# Reviewing a minibinder interface with an anti-sigma factor antagonist

The target is an anti-sigma factor antagonist from Oleidesulfovibrio, possibly a single domain of the full protein.

Target sequence: MTVWQSSISDNGALILEGEIDYSVAAQVRTALHRHIESSGGAVVLDMEKVSYIDSTGLALLIELRRKLQEQSREIRISAASVRVRQLFELTQIAPIFGLRKDRAD

Starting minibinder: NNAAAAAAAGLKGLSEEDRESFIAQVEKKAIMFALEEIDPDEAVEEIVDIFKEFGLSEEYAEEVRKIGEEHGDDAVDFHEALGKLLHKASQ

The site centres on the target helix running from Ser55 through Arg66, with Tyr22 and Arg29 alongside. The binder meets it with helices 2 and 5 and their adjoining loops. All structures and binding effects described here come from computation rather than experiment. Mutations are always in the binder, and each mutant is built on the best design so far.

## The Tyr22 and Arg29 flank and its neighbours

The first mutant combines D77E, E80G and K84P in helix 5. Binder Asp77 forms a salt bridge with target Arg29, while Glu80 and Lys84 rest against target Ala25 and Tyr22. With these mutations, predicted binding is greatly weakened. Gly80 gains a backbone hydrogen bond to target Thr56, but Glu77 only grazes the arginine and Pro84 has no stable partner. Glycine and proline probably destabilize the helix.

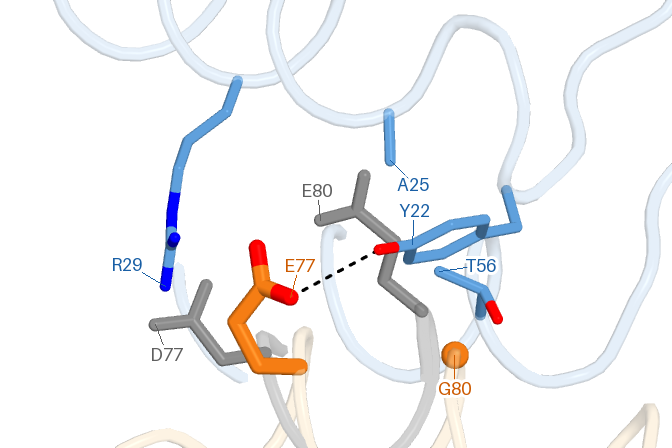
E80G and D77E near target Tyr22, Ala25, Arg29 and Thr56, with old side chains gray, new ones orange and target residues blue. The close-ups each come from a single predicted structure, whose polar contacts are dashed; the discussion ignores those that don't recur across predictions.

L35F, E80D and K84L replace residues that touch target Ile62, Ala25 and Tyr22, respectively. Against the starting design, this mutant loses heavily on predicted affinity. It cannot be placed reliably on the target, so no contacts are available to explain the loss.

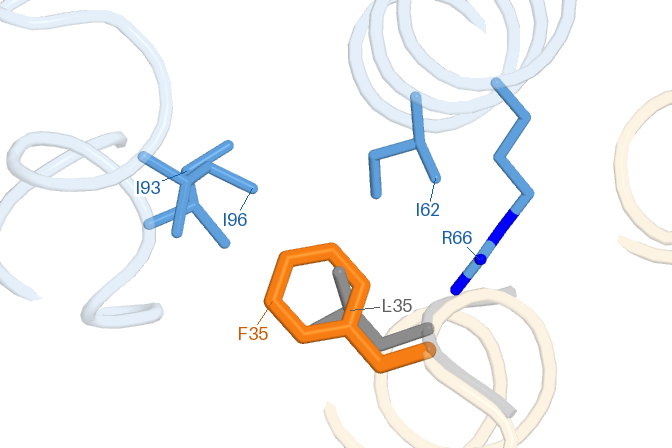
L35F overlaid on the earlier design's pose, near target Ile62, Arg66, Ile93 and Ile96.

E36Q changes a loop glutamate paired with target Arg66, and G83F replaces a helix 5 glycine that scarcely reaches target Tyr22. The modelled interaction loses much of its strength. Gln36 hydrogen-bonds to the arginine and Phe83 meets the tyrosine, but binder His79 loses its hydrogen bonds to target Ser55 and Thr56. The large ring may displace helix 5, and the missing salt bridge may add to the cost.

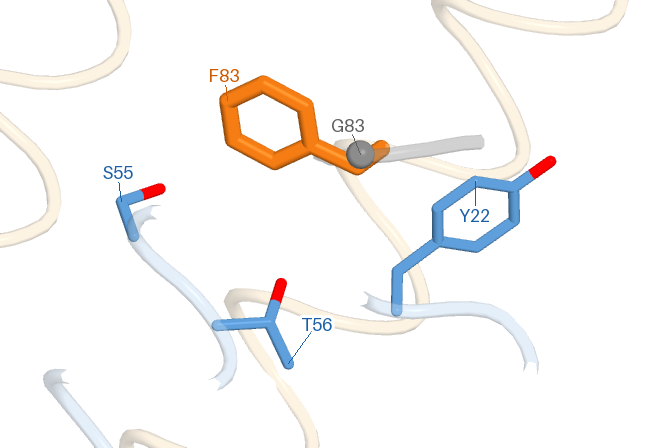
G83F beside target Tyr22, Ser55 and Thr56.

I31V shortens a helix 2 residue lying against target Ser55, Leu58 and Ile62, while K84P removes the lysine on target Tyr22. In predicted binding, the mutant falls far short of the starting design. The binder shifts, bringing Val31 to target Ile93 and drawing its Asp74 and Val76 away from target Arg29. Pro84 again lacks a lasting contact and may distort its helix, so the valine cannot be judged separately.

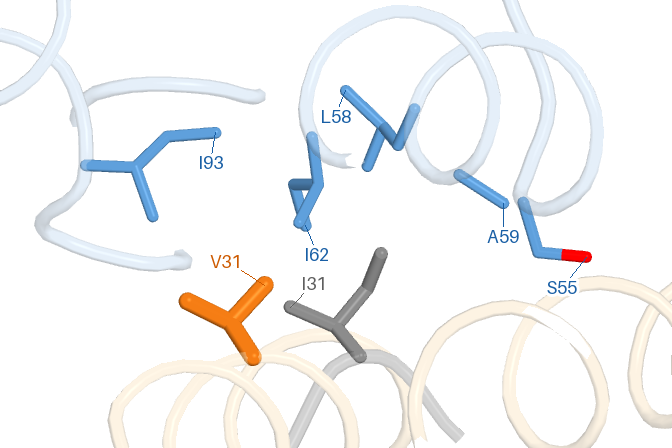
I31V among target Ser55, Leu58, Ala59, Ile62 and Ile93.

V76M alters a helix 5 valine nestled among target Arg29, Ala59, Leu60 and Glu63, and E80V replaces the glutamate on target Ala25. When both are introduced, computed binding is sharply weakened. Met76 keeps only the alanine and leucine contacts, Val80 hardly engages, and binder Asp74 and Asp77 both lose their salt bridges to the arginine. Methionine may be too long for this niche.

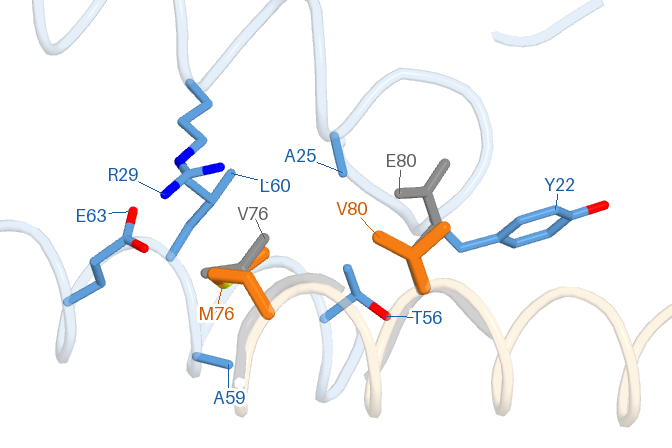
V76M and E80V with target residues including Ala25, Arg29, Ala59 and Leu60.

D74E lengthens a loop aspartate that pairs with target Arg29 close to the like-charged Glu63, and G83Y replaces the glycine near target Tyr22. The mutant loses by a wide margin on predicted affinity. Glu74 keeps the same neighbours. Tyr83 reaches the target tyrosine, but binder Lys84 and His87 leave it, and binder His79 loses its backbone bond to target Thr56. An aromatic ring at 83 again appears to crowd the interface.

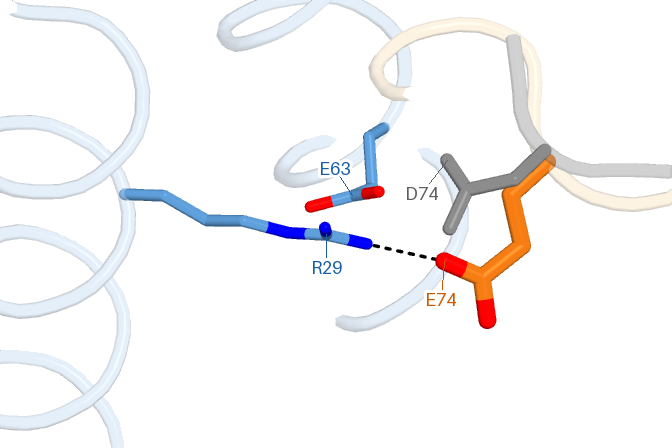
D74E beside target Arg29 and Glu63.

## Around Ser55 and Thr56, and out to the rim

H79N, E80A and G83D all fall in helix 5. Binder His79 hydrogen-bonds to target Ser55 and Thr56, Glu80 touches target Ala25, and Gly83 skims target Tyr22. The modelled interaction gains strength over the starting design, and all three mutations are carried forward.

Asn79 keeps most of the histidine's contacts, while Ala80 meets target Tyr22 and makes a backbone hydrogen bond to target Thr56. Asp83 lies against target Tyr22 and Asp54, despite the latter's like charge, and bonds to the side chains and backbone of target Ser55 and Thr56. Compact residues plausibly let helix 5 settle against the start of the target helix, though no single mutation can take the credit.

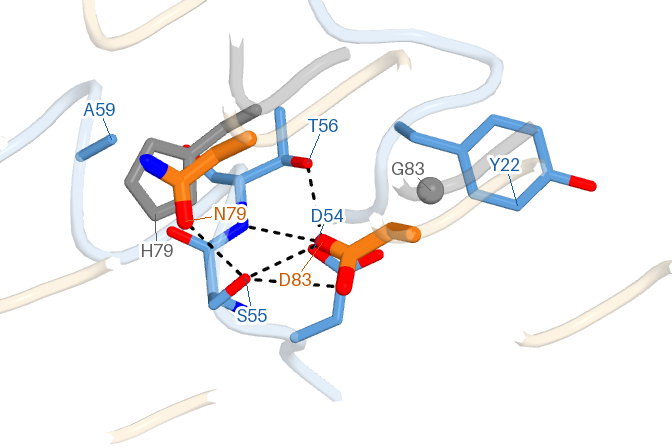
H79N and G83D with target Tyr22, Asp54, Ser55, Thr56 and Ala59.

K28R changes a helix 2 lysine at the fringe of target Gln92, and K84F changes the lysine on target Tyr22. Predicted binding parallels the best design so far, and neither mutation is kept. Arg28 hydrogen-bonds to the glutamine and Phe84 stays on the tyrosine, which binder Ala80 no longer touches. Small gains and losses may cancel.

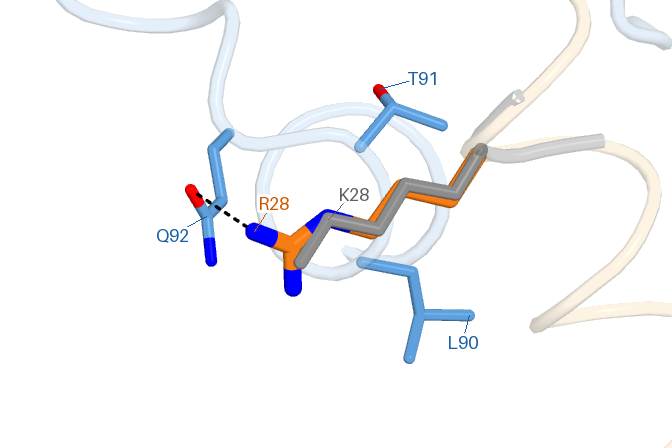
K28R near target Leu90, Thr91 and Gln92.

A34L enlarges a helix 2 alanine facing target Ala59, and A80Q enlarges the one beside target Tyr22 and Thr56. With this pair introduced, binding is expected to be much weaker. Leu34 adds contacts with target Ile62 and Arg66, and Gln80 bonds to the backbone of target Tyr22. However, binder Ile31 loses its packing against target Ile62, as does binder Asn79 against target Thr56. The added bulk seems to make contacts at its neighbours' expense.

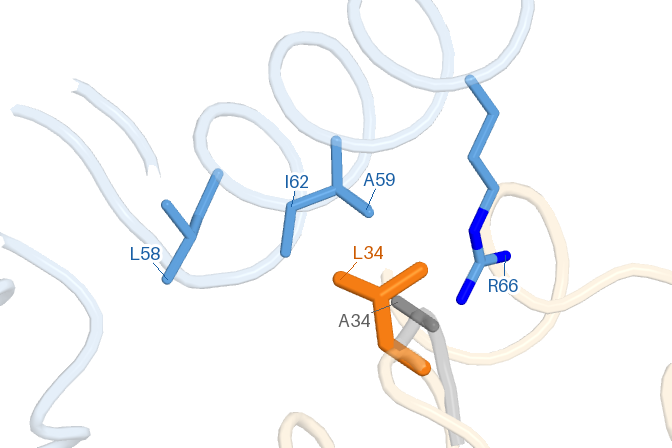
A34L among target Leu58, Ala59, Ile62 and Arg66.

E27D shortens a helix 2 glutamate on target Ser55, while D83P replaces the aspartate bonded to target Ser55 and Thr56. Against the best design so far, the mutant loses heavily on computed affinity. Asp27 gains a hydrogen bond to the serine, but Pro83 retains only its contact with target Tyr22. Proline cannot donate a backbone hydrogen bond and probably disturbs helix 5.

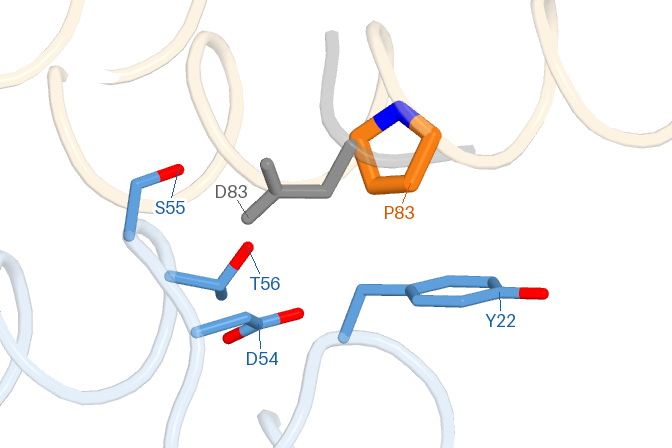
D83P beside target Tyr22, Asp54, Ser55 and Thr56.

D74P and D77N replace both aspartates paired with target Arg29. The predicted interaction loses a great deal of strength. Neither new residue holds a stable contact, and binder Asp73 now lies against the like-charged target Glu63. Leaving the arginine without its acidic partners is a likely cause.

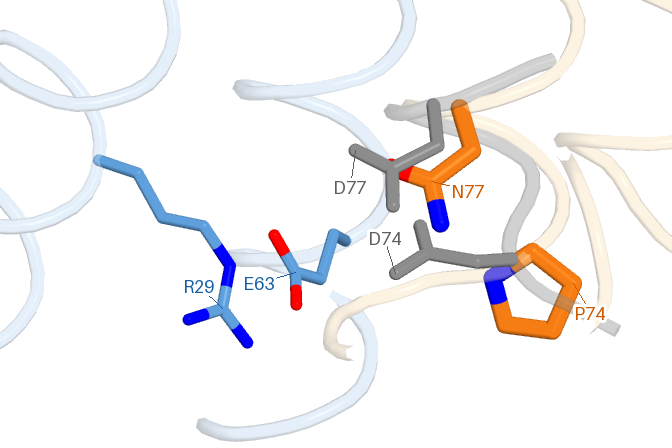
D74P and D77N near target Arg29 and Glu63.

## The Leu58 and Leu90 patch and the adjoining helix face

A24N and I31V both sit in helix 2, where Ala24 touches target Leu90 and Ile31 now touches target Ser55, Leu58, Ile62 and Thr91. The mutant's predicted binding outperforms the best design so far, and both mutations are carried forward.

Asn24 stays on target Leu90, and Val31 keeps target Leu58 and Thr91. Binder Glu27 and Asn79 gain hydrogen bonds to the backbone of target Ser55, with Asn79 giving up its bond to that side chain. The smaller valine may permit closer seating, although its effect is not isolated. The earlier loss with I31V now looks more attributable to the accompanying K84P.

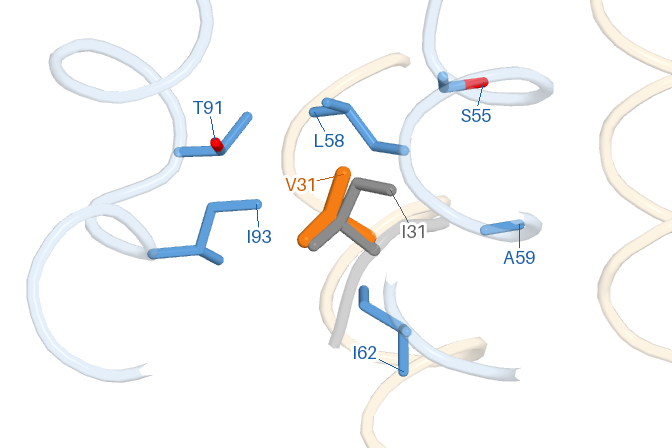
I31V among target Ser55, Leu58, Ile62 and Thr91.

K28R, A75K and D83L change a lysine now on target Leu90, an alanine just reaching target Ala59, and the aspartate bonded to target Ser55 and Thr56. When they are introduced, predicted binding is essentially unchanged, and none is kept. Arg28 holds the leucine contact and Lys75 remains peripheral. Leu83 rests on target Tyr22 and Asp54 without the hydrogen bonds, suggesting that a medium-sized fit matters more here, or that relief of charge repulsion offsets their loss.

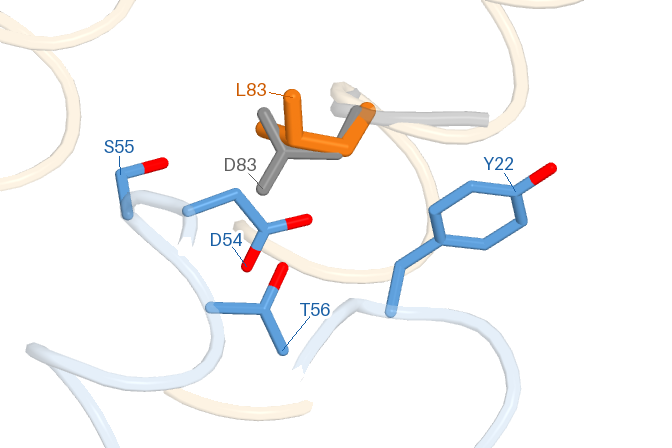
D83L beside target Tyr22, Asp54, Ser55 and Thr56.

L35Y replaces the helix 2 leucine on target Ile62, and D74P replaces one partner of target Arg29. Against the best design so far, the mutant loses on predicted affinity. Tyr35 lies on target Ile96 instead and makes a backbone bond to target Arg66, whose salt bridge passes from binder Glu36 to Glu37. Pro74 only brushes target Arg29. Either the missing charge or the rearranged packing could be responsible.

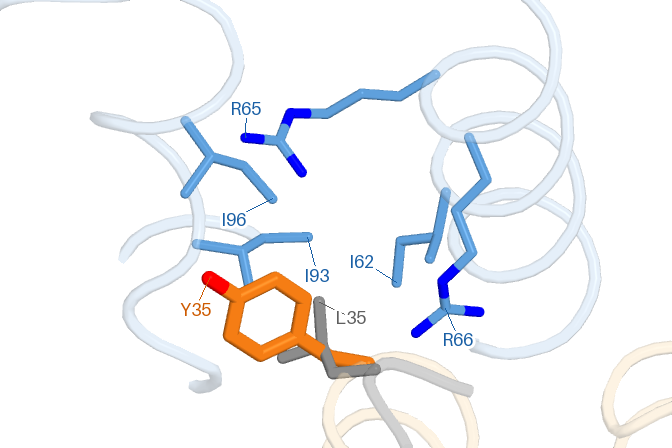
L35Y near target Ile62, Arg65, Arg66, Ile93 and Ile96.

K28R, E36L and N79L alter the lysine on target Leu90, the glutamate paired with target Arg66, and the asparagine bonded to the backbone of target Ser55. The computed interaction becomes far weaker. Arg28 and Leu36 still touch their partners, but the salt bridge is gone. Neither Leu79 nor binder Glu27 bonds to the serine's backbone, and binder Val31 leaves target Leu58. Nonpolar packing apparently cannot replace these polar links.

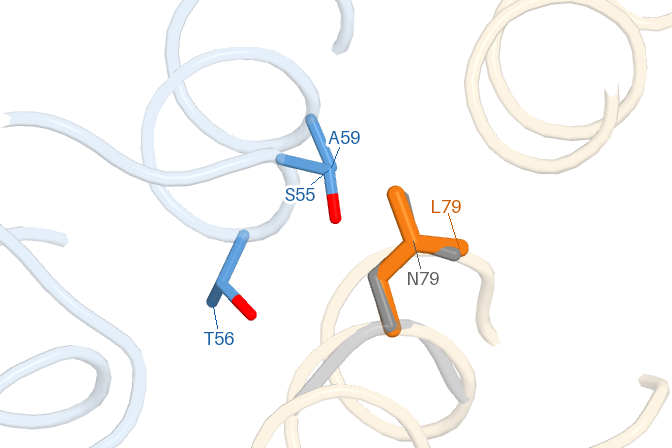
N79L against target Ser55, Thr56 and Ala59.

## From Thr91 across to Arg66

V31L, E36N and A80T change the valine on target Leu58 and Thr91, the partner of target Arg66, and the alanine on target Tyr22. Modelled binding underperforms the best design so far. Leu31 keeps the valine's contacts, but Asn36 scarcely reaches the arginine, Thr80 leaves the tyrosine, and binder Asn24 leaves target Leu90. The lost salt bridge and looser packing probably both contribute.

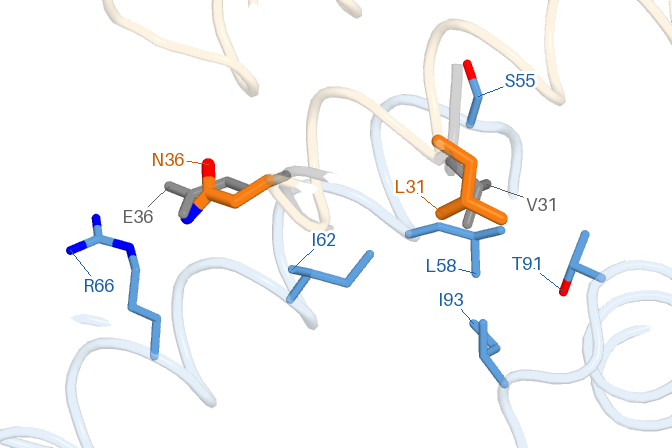
V31L and E36N with target residues including Leu58, Arg66 and Thr91.

V31Q puts an amide where valine meets target Leu58 and Thr91, and N79Y puts a ring where asparagine meets target Ser55, Thr56 and Ala59. With both in place, predicted binding is greatly weakened. Gln31 bonds to the backbone of target Thr91 but abandons the leucine, while Tyr79 packs against the serine alone. Binder positions 27, 79 and 83 all lose their bonds to that serine's backbone, suggesting that the ring is too large.

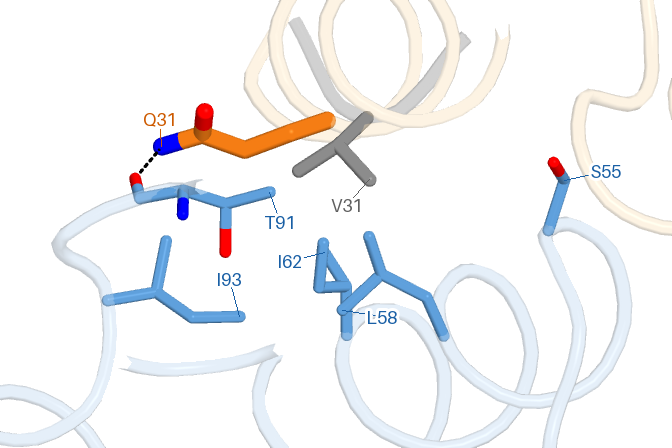
V31Q among target Ser55, Leu58, Ile62, Thr91 and Ile93.

K28I, V31H and K84M replace the lysine on target Leu90, the valine on target Leu58 and Thr91, and the lysine on target Tyr22. The mutant loses substantially on expected affinity. His31 and Met84 retain the old contacts, with the histidine adding target Ser55, but Ile28 disengages and binder Ala34 and Glu36 loosen their hold on target Arg66. A larger, polar ring at 31 may lever helix 2 outward.

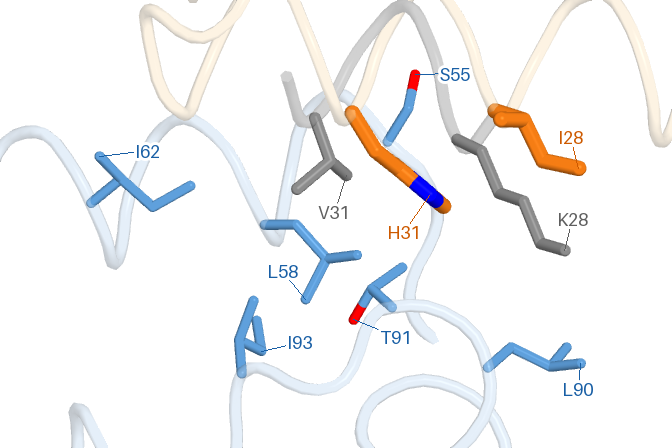
V31H and K28I with target residues including Ser55, Leu58, Leu90 and Thr91.

K28T, A34L and E36N change residues resting on target Leu90, Ala59 and Arg66, respectively. The modelled interaction loses much of its strength against the best design so far. Leu34 spreads onto target Leu58 and Ile62, but Thr28 and Asn36 hardly reach their partners, and binder Asp77 loses its salt bridge to target Arg29. Leucine at 34 may again act as a wedge, compounded by its shortened neighbours.

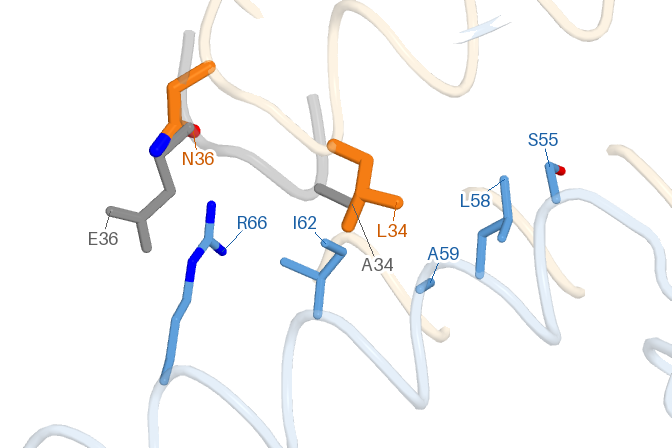
A34L and E36N near target Leu58, Ala59, Ile62 and Arg66.

## The interface as a whole

The best design overall carries A24N, I31V, H79N, E80A and G83D, and is predicted to bind far better than the starting design.

Final sequence: NNAAAAAAAGLKGLSEEDRESFINQVEKKAVMFALEEIDPDEAVEEIVDIFKEFGLSEEYAEEVRKIGEEHGDDAVDFNAALDKLLHKASQ

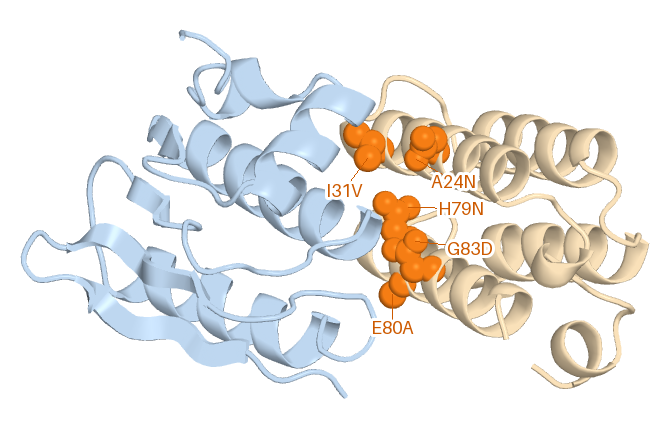
The final complex, with the target pale blue, the binder pale orange and side chains that differ from the start as orange spheres.

The predictions favor compact side chains around target Ser55 and Thr56, although every mutant combines mutations and each positional preference is therefore an inference. Binder Glu27 and Asn79 supply hydrogen bonds there, alanine suits position 80, and position 83 accepts a medium-sized aspartate or leucine. The target's nonpolar face, from Leu58 to Ile62, is best matched by the modest bulk of binder Val31, Ala34, Leu35 and Val76.

At the rim, the predictions favor acids opposite the arginines: binder Asp74 and Asp77 for target Arg29, and binder Glu36 for target Arg66. Binder Asn24 and Lys28 cover target Leu90, while binder Lys84 and His87 cover target Tyr22. They disfavor removing those acids, placing proline in helix 5, putting phenylalanine or tyrosine at 83, using bulky nonpolar or aromatic replacements for Asn79, making position 31 polar, or enlarging positions 34 and 76.